# Engineering a nanobody against a DNA binding protein

The nanobody covers a largely acidic surface of its target, a DNA binding protein. CDR2 lies along a helix bearing carboxylates and two tyrosines, framework residues meet a leucine and an isoleucine in a nearby loop, and CDR3 reaches toward a strand.

Target sequence: MLNKEIRIVVASVKGFTDAERLKMTIDEFLDDIYYLNEGIGEDDEELITDAKIVFITNGEHRTAAELLRTALGDRDIDIEEIRVDWSKGKKAFYDNCAVLGAKSTHGIIFTDHKDEGMQTLLKACLDAGSRVRSYSSAI

Starting nanobody: EVQLVESGGGLVQTGDSLRLSCAASGSTSDILLMAWFRQAPGKQRELVARVTLLGRTDYADFAKVRFTISRDTAKQTVYLQMSSLRPEDTAVYYCAVARDGNSYWGQGTQVTVSS

Predicted complex (target, then binder):
């Protein structure tokens, strides 16, 4: 049974502000999904799919959420925000990463390879079987 | 909603060329994929060619040499240039697009290649 939703976690380290680079990465990611064809073959009717794309973010570093909306432009693609509940104490971010990972099918993570938060999110996504990619947060 | 209008089909001779066009209108800004399919009588519908948002193309084996897909993003129009047509290319050719959450199909245009 084909998954009708492509749920893409988007996250970055604090300080990543490059909307154009995010847009280019999103465009390439979507192209890869459609080009690599969840369905190329003799039964190709499903290449033109009703699959719904949903971007998922925790909204941390509020400029990152605005950055994602800017990168999407006028595209009518849903963004689901699952905010960290800081009232849950020191484990709040870790618990949020587990929720994001469990809800995702794919992921785009900009990191400097040292940020523990992005490493936690990356692991949560991988543990949930999500197809996640990390990208350098450097210019 | 997206509406698709195909044109360019017709009756031609073996060896001729034909160019199909498909214009998309309506909510077209987030079209991620445009494609051509064909269906001959009694056969299953099959992919001919497709083109992605960034212009990458993919072709069925029978089309790789003789057909070229292209896209004019400003006009939201996809084309299929067919050359060296053969009787086995006779089919109804359908334009299809994928956008977030939905796919849309044209009404089809008949291509008939006589010997």
């Amino acid at each position: 049974m084909l998954n009708k939703e492509i749920r893409i976690v988007v996250a970055s380290v604090k300080g990543f502000t490059d909307a154009e680079r995010l847009k280019m990465t999103i465009d390439e990611f979507l192209d890869d999904i459609y080009y690599l064809n969840e369905g190329i073959g003799e039964d190709d009717e499903e290449l033109i799919t009703d699959a719904k794309i949903v971007f998922i973010t925790n909204g941390e570093h509020r400029t990152a959420a605005e950055l994602l909306r800017t990168a999407l432009g006028d595209r009518d693609i849903d963004i689901e925000e699952i905010r960290v509940d800081w009232s849950k104490g020191k484990k709040a971010f870790y618990d949020n990463c587990a929720v994001l990972g469990a809800k995702s099918t794919h992921g785009i993570i900009f990191t400097d390879h040292k940020d523990e938060g992005m490493q936690t999110l990356l692991k949560a996504c991988l543990d949930a079987g999500s197809r996640v990619r990390s990208y350098s947060s450097a210019i | 909603e997206v509406q698709l209008v195909e044109s360019g089909g017709g009756l031609v001779q073996t060896g001729d060329s034909l160019r199909l066009s498909c214009a998309a209108s309506g909510s077209t800004s987030d079209i991620l994929l445009m494609a051509w399919f064909r269906q001959a009588p009694g056969k299953q519908r099959e992919l001919v060619a497709r083109v992605t948002l960034l212009g990458r193309t993919d072709y069925a084996d029978f089309a790789k040499v003789r057909f070229t897909i292209s896209r004019d993003t400003a006009k939201q129009t996809v084309y299929l240039q067919m050359s060296s047509l053969r009787p086995e290319d006779t089919a109804v050719y359908y334009c299809a697009v994928a956008r977030d959450g939905n796919s849309y199909w044209g009404q089809g245009t008949q291509v008939t290649v006589s010997s």

Every structure and outcome here is a computed prediction, not a laboratory result. Residues are numbered sequentially along each chain, without an antibody numbering scheme. All mutations are in the binder, and each trial begins from the working design, the best so far, which changes only when a variant improves on it.

## Trial 1: A98R

A98 in CDR3 rests against target I48. A98R in the binder is predicted to weaken binding. The variant has no reliable pose, but a long, charged arginine probably fits poorly where a methyl group met a hydrophobic side chain.

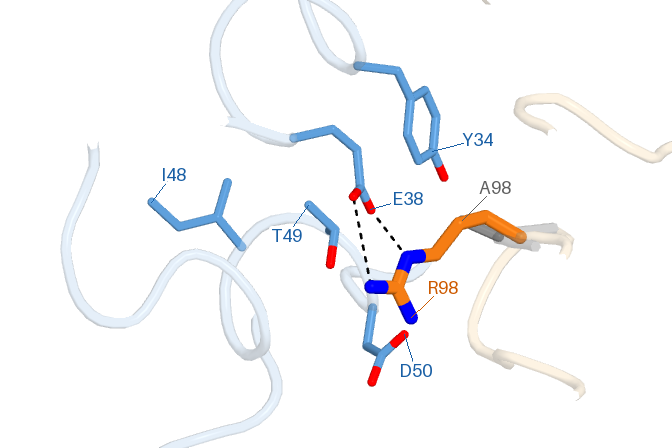
A98R, with the old side chain gray, the new one orange, and target Y34, E38, I48, T49 and D50 blue. The close-ups each come from a single predicted structure, whose polar contacts are dashed; the discussion ignores those that don't recur across predictions.

## Trial 2: L53R and T57V

In CDR2, L53 touches target D27 and hydrogen-bonds through its backbone to target D31, while T57 grazes target Y35. The computed verdict on L53R with T57V is destabilizing. Arginine might seem suited to these acids, but the new contacts are uncertain and neither mutation can be singled out.

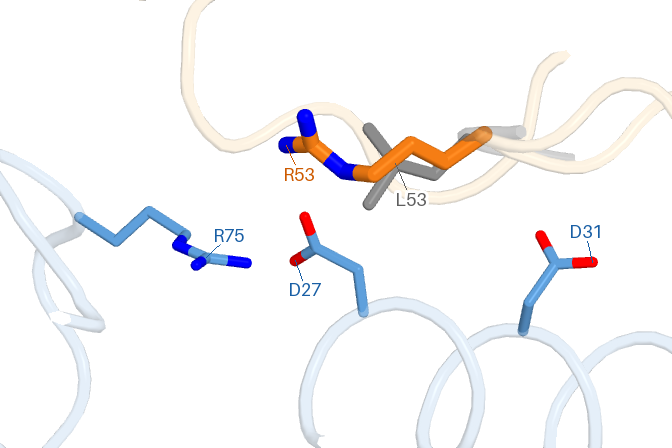
L53R beside target D27, D31 and R75.

## Trial 3: L53R and R56V

L53R now comes with R56V, which replaces a CDR2 arginine that forms salt bridges with target D31 and D32 and lies against target Y35. The prediction classes this mutant as strongly affinity-reducing. No dependable structure emerges, though losing the salt bridges could explain a steeper fall than in trial 2.

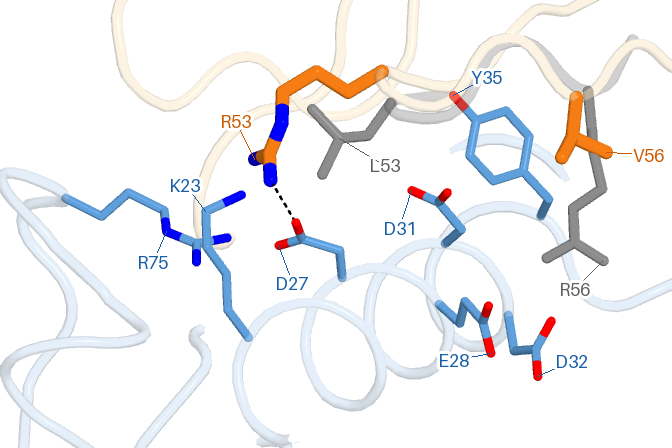
L53R and R56V near target D27, E28, D31, D32 and Y35.

## Trial 4: L54Y and D100L

L54 in CDR2 nestles against target D27, E28 and D31. D100 in CDR3 pairs with target K52 and hydrogen-bonds to the backbone of target I53. Carrying L54Y and D100L, the modelled complex appears far less stable than the working design. Its geometry is unclear: tyrosine may crowd the helix, and leucine cannot make aspartate's polar bonds.

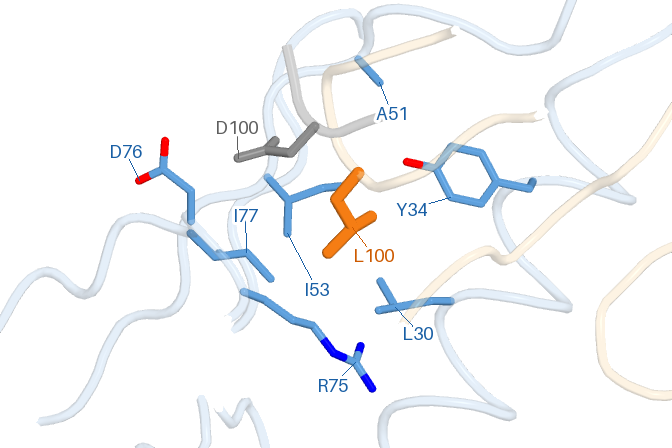
D100L among target A51, I53, R75, D76 and I77.

## Trial 5: R50Y

R50 in CDR2 hydrogen-bonds to the backbone of target Y34 and Y35 and touches target L47. R50Y is predicted to weaken binding greatly. The variant cannot be placed with confidence, probably because tyrosine cannot reproduce arginine's array of hydrogen-bond donors.

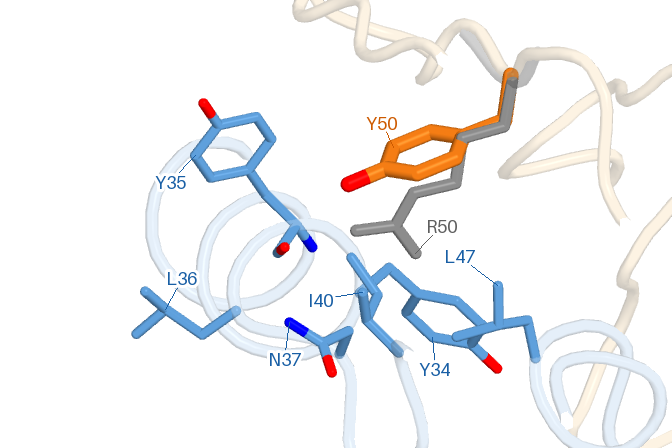
R50Y laid onto the earlier design's pose, near target Y34, Y35, N37 and L47.

## Trial 6: R50L and V97T

R50L removes the same backbone-binding arginine, and V97T alters a CDR3 residue that only brushes target I48. The computed verdict is strongly destabilizing, with no settled pose. Leucine's side chain donates no hydrogen bonds, which fits the reading of trial 5, although V97T may contribute.

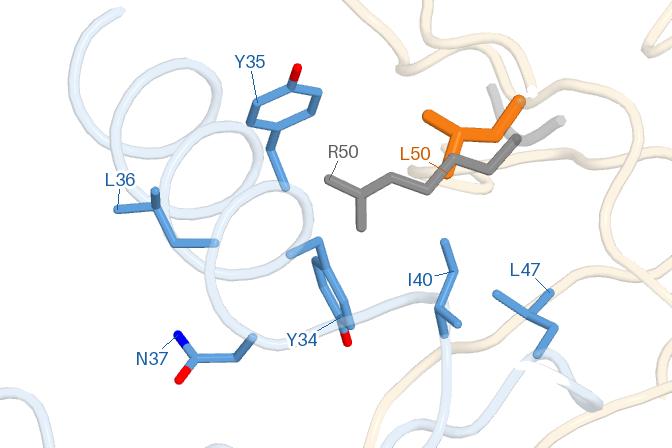
R50L near target Y34, Y35, N37 and L47.

## Trial 7: T52S and L54F

T52 in CDR2 hydrogen-bonds to target D31 and touches target Y35, and L54 sits on the same helix. T52S with L54F is classed as affinity-reducing in the prediction. The new contacts are unresolved. Serine keeps the hydroxyl, so the lost methyl group or the bulkier phenylalanine may be responsible.

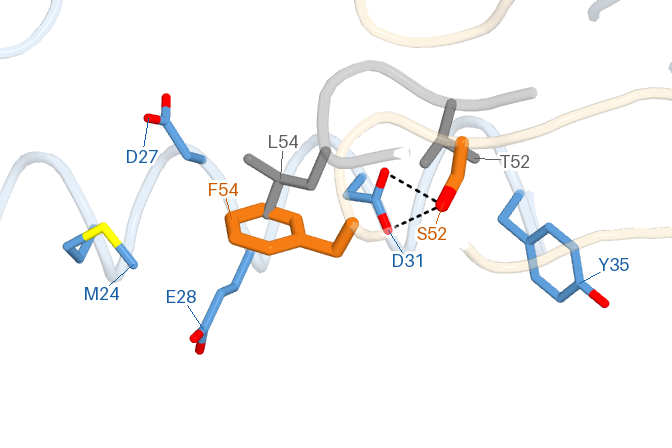
T52S and L54F beside target D27, E28, D31 and Y35.

## Trial 8: L54V and G101R

L54 contacts the target helix, while G101 in CDR3 shares a backbone-to-backbone hydrogen bond with target A51. Carrying L54V and G101R, the modelled complex appears far less stable than the working design. Without a trustworthy pose, shorter reach at 54 and crowding at 101 are both plausible causes.

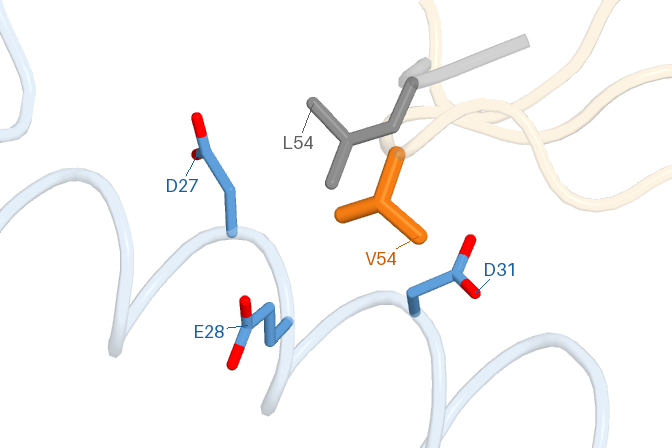
L54V beside target D27, E28 and D31.

## Trial 9: D58N

D58 in CDR2 makes no steady contact with the target. D58N is predicted to strengthen binding and enters the working design. N58 now lies against target Y35. Asparagine is about the size of aspartate but neutral, so it probably approaches the acidic surface with less repulsion.

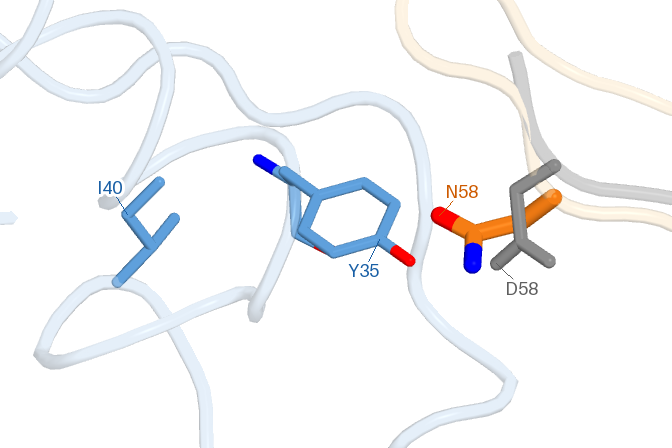
D58N near target Y35 and I40.

## Trial 10: L54G and R99E

L54G deletes the side chain that meets target D27, E28 and D31, and R99E reverses the charge of a CDR3 residue skimming target T49. The computed verdict is strongly destabilizing. No clear binding mode remains, and both lost packing and added negative charge could be at work.

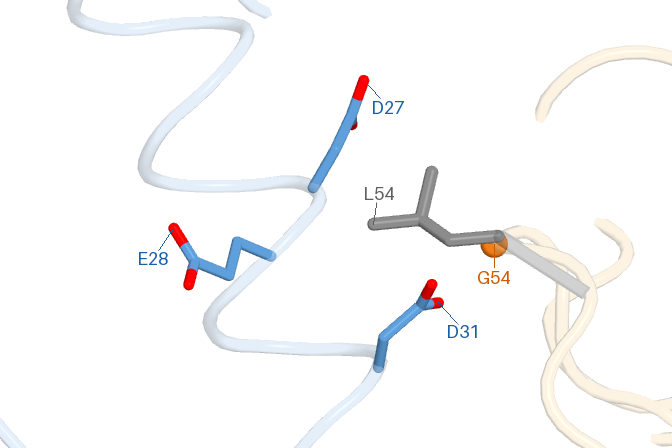
L54G beside target D27, E28 and D31.

## Trial 11: L54V

L54V now comes alone, shortening the leucine on the target helix. The prediction classes it as strongly affinity-reducing, and the pose is uncertain. Valine branches closer to the backbone and presumably cannot match leucine's reach and shape. This mutation could by itself account for trial 8.

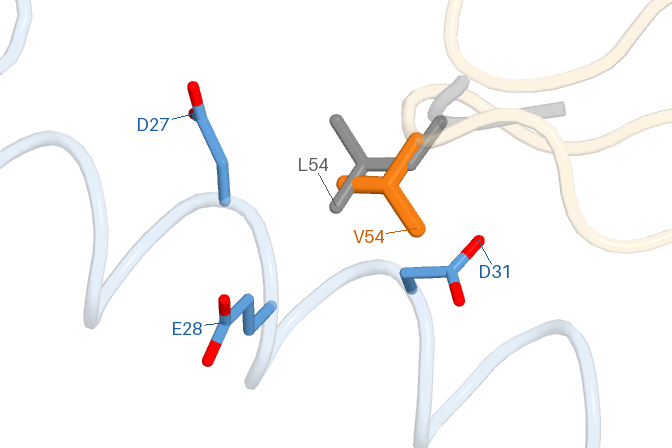
L54V with target D27, E28 and D31.

## Trial 12: R50Y and L53K

In the working design, R50 hydrogen-bonds to the backbone of target Y35, and L53 touches target D27. Carrying R50Y and L53K, the modelled complex appears far less stable and has no well-defined arrangement. A lysine near the acidic helix apparently does not make up for losing R50.

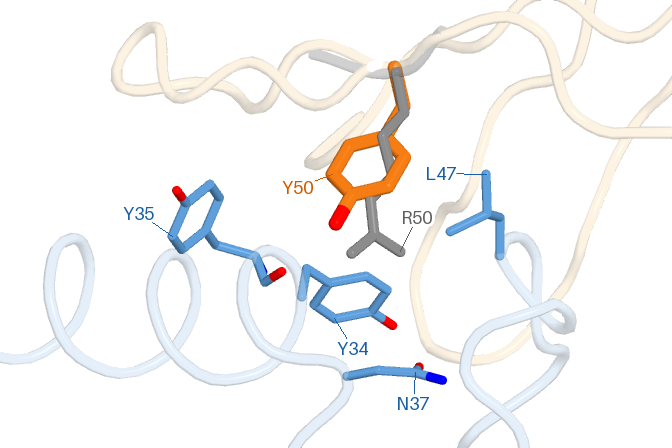
R50Y laid onto the earlier design's pose, with target Y34, Y35, N37 and L47.

## Trial 13: R56Y and T57R

R56 pairs with target D31 and D32, whereas T57 scarcely reaches target Y35. R56Y with T57R, which shifts the arginine along by one residue, is predicted to weaken binding greatly. The contacts cannot be read reliably, but net charge is unchanged, suggesting that the placement of the charge matters.

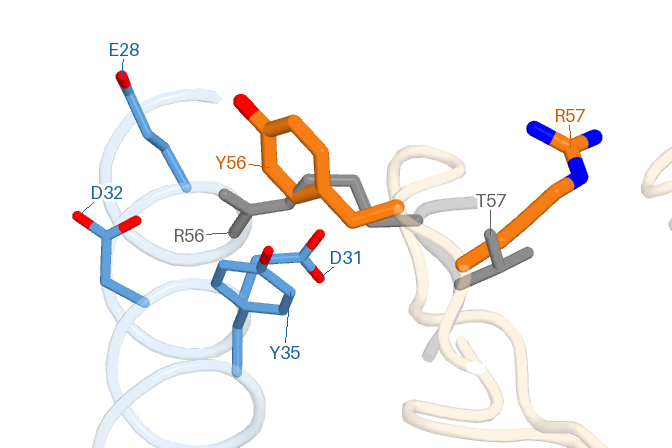
R56Y and T57R near target E28, D31, D32 and Y35.

## Trial 14: N58D and V97F

N58D restores aspartate where asparagine touches target Y35, and V97F enlarges a residue at the fringe of target I48. The computed verdict is destabilizing. D58 loses the tyrosine contact and F97 still only grazes the isoleucine, although binder R50 gains a hydrogen bond to target N37. Undoing trial 9 is a likely cause, though V97F may share in it.

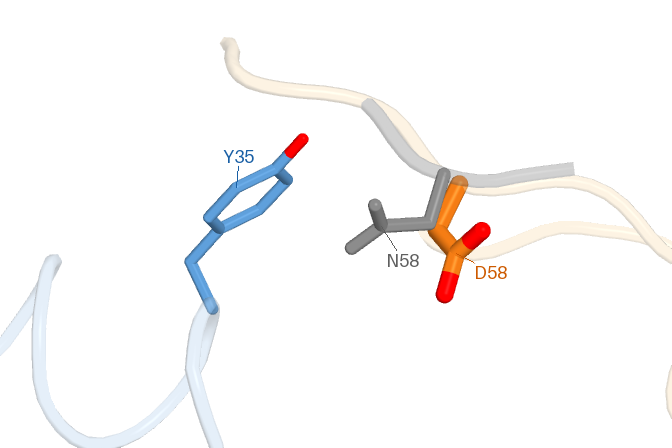
N58D beside target Y35.

## Trial 15: D30G and D100N

D30 in CDR1 lies against target R75. D100 makes its salt bridge with target K52 and contacts target I53 and I77. The prediction classes D30G with D100N as affinity-enhancing, and both are carried forward.

G30 hardly touches target R75. N100 gives up the salt bridge but rests against target K52, I53 and I77, hydrogen-bonding to the target backbone at I53 and D76. Elsewhere, binder S29 gains a hydrogen bond to target D74, and binder R99 gains one to the backbone of target R75, plus a salt bridge with target D76. Shedding two negative charges may ease the approach to this acidic loop, and the amide adds a donor, but the two mutations' effects cannot be separated.

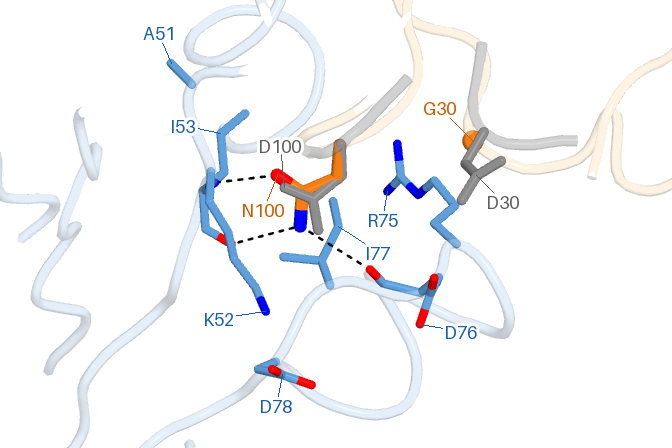
D30G and D100N near target K52, I53, R75, D76 and I77.

## Trial 16: L53F and G55L

L53 touches target D27, while G55 in CDR2 has no steady target contact. Carrying L53F and G55L, the modelled complex appears more stable than the working design, and both are kept. F53 retains the backbone hydrogen bond to target D31 and spreads across target D27, L30 and D31. L55 makes no lasting contact, and binder R99 loses its bond to target R75. The ring's broader packing is a plausible cause, though L55 could influence the loop's shape.

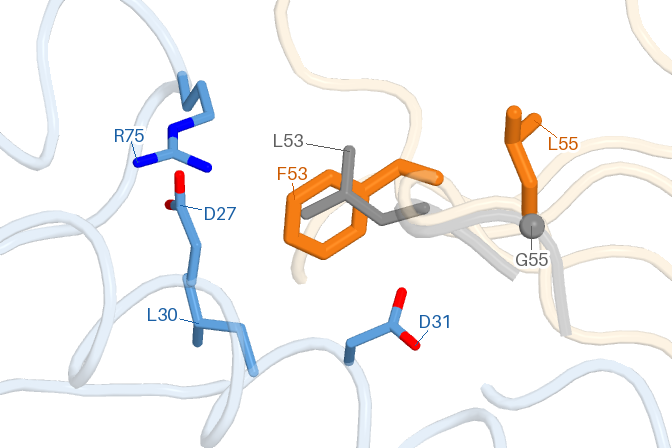
L53F and G55L near target D27, L30, D31 and R75.

## Trial 17: A96V and G101T

In CDR3, A96 brushes target I48, and G101 bonds to the backbone of target A51. A96V with G101T is predicted to weaken binding. V96 remains peripheral, and T101 trades the backbone bond for contact with target K52. Binder S103 gains contact with target T49, but binder N100 loses its packing against target K52, and binder R50 its bond to the backbone of target Y35. Threonine may distort a turn that suits glycine, although A96V could also contribute.

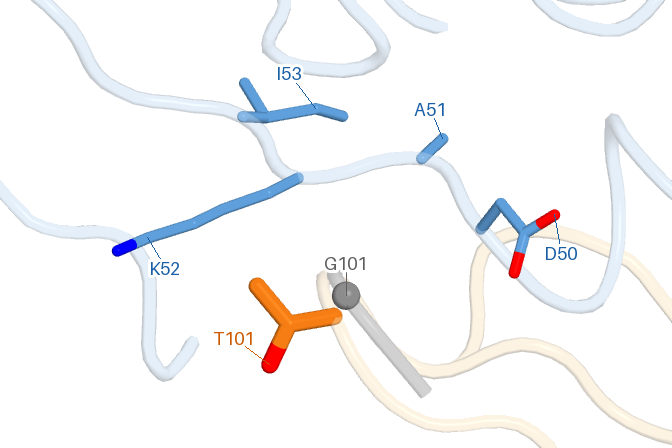
G101T beside target D50, A51, K52 and I53.

## Trial 18: R56E and S103T

R56 forms salt bridges with target D31 and D32, and S103 in CDR3 hydrogen-bonds to target D50. The computed verdict on R56E with S103T is strongly destabilizing, and no credible pose results. Threonine keeps a hydroxyl, so repulsion between glutamate and the helix's aspartates is the likelier explanation.

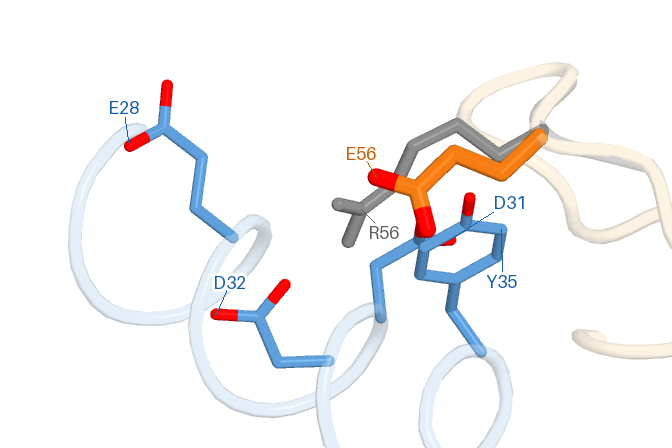
R56E laid onto the earlier design's pose, near target E28, D31, D32 and Y35.

## The final design: D30G, L53F, G55L, D58N and D100N

The best design is the one from trial 16. It is predicted to bind far better than the starting nanobody, with moderate confidence in the modelled interface.

Final sequence: EVQLVESGGGLVQTGDSLRLSCAASGSTSGILLMAWFRQAPGKQRELVARVTFLLRTNYADFAKVRFTISRDTAKQTVYLQMSSLRPEDTAVYYCAVARNGNSYWGQGTQVTVSS

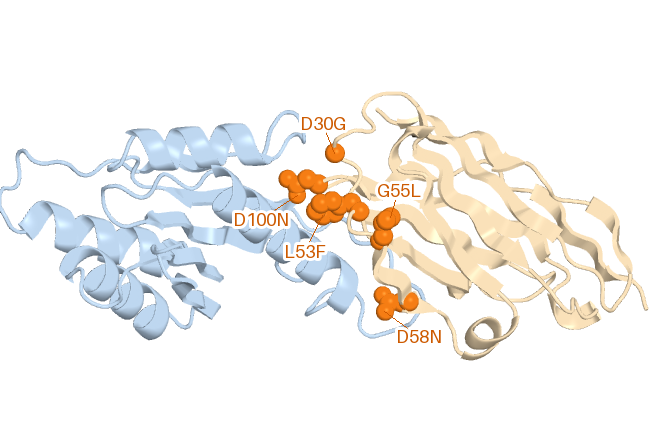
The final complex, with the target pale blue, the binder pale orange, and side chains that differ from the start as orange spheres.

## What this target wants from a binder

Along the target helix, the predictions favor arginine at binder position 50 to bond with the backbone, and leucine at 54 for packing. Single mutations support both, as well as neutral asparagine at 58 against target Y35. Paired mutations suggest keeping arginine at 56 for target D31 and D32, threonine at 52, and phenylalanine at 53.

In CDR3, the predictions favor small alanine at 98 against target I48 and, less certainly, asparagine at 100 and glycine at 101 for hydrogen bonds to the target backbone. Binder R99 and S103 supply partners for target D76 and D50.

Overall, the predictions favor removing acidic side chains from this binder's interface, but they do not reward positive charge indiscriminately: every variant with a newly placed arginine or lysine fares worse. They argue against replacing binder R50 or R56, reshaping L54, or adding bulk at A98 and G101.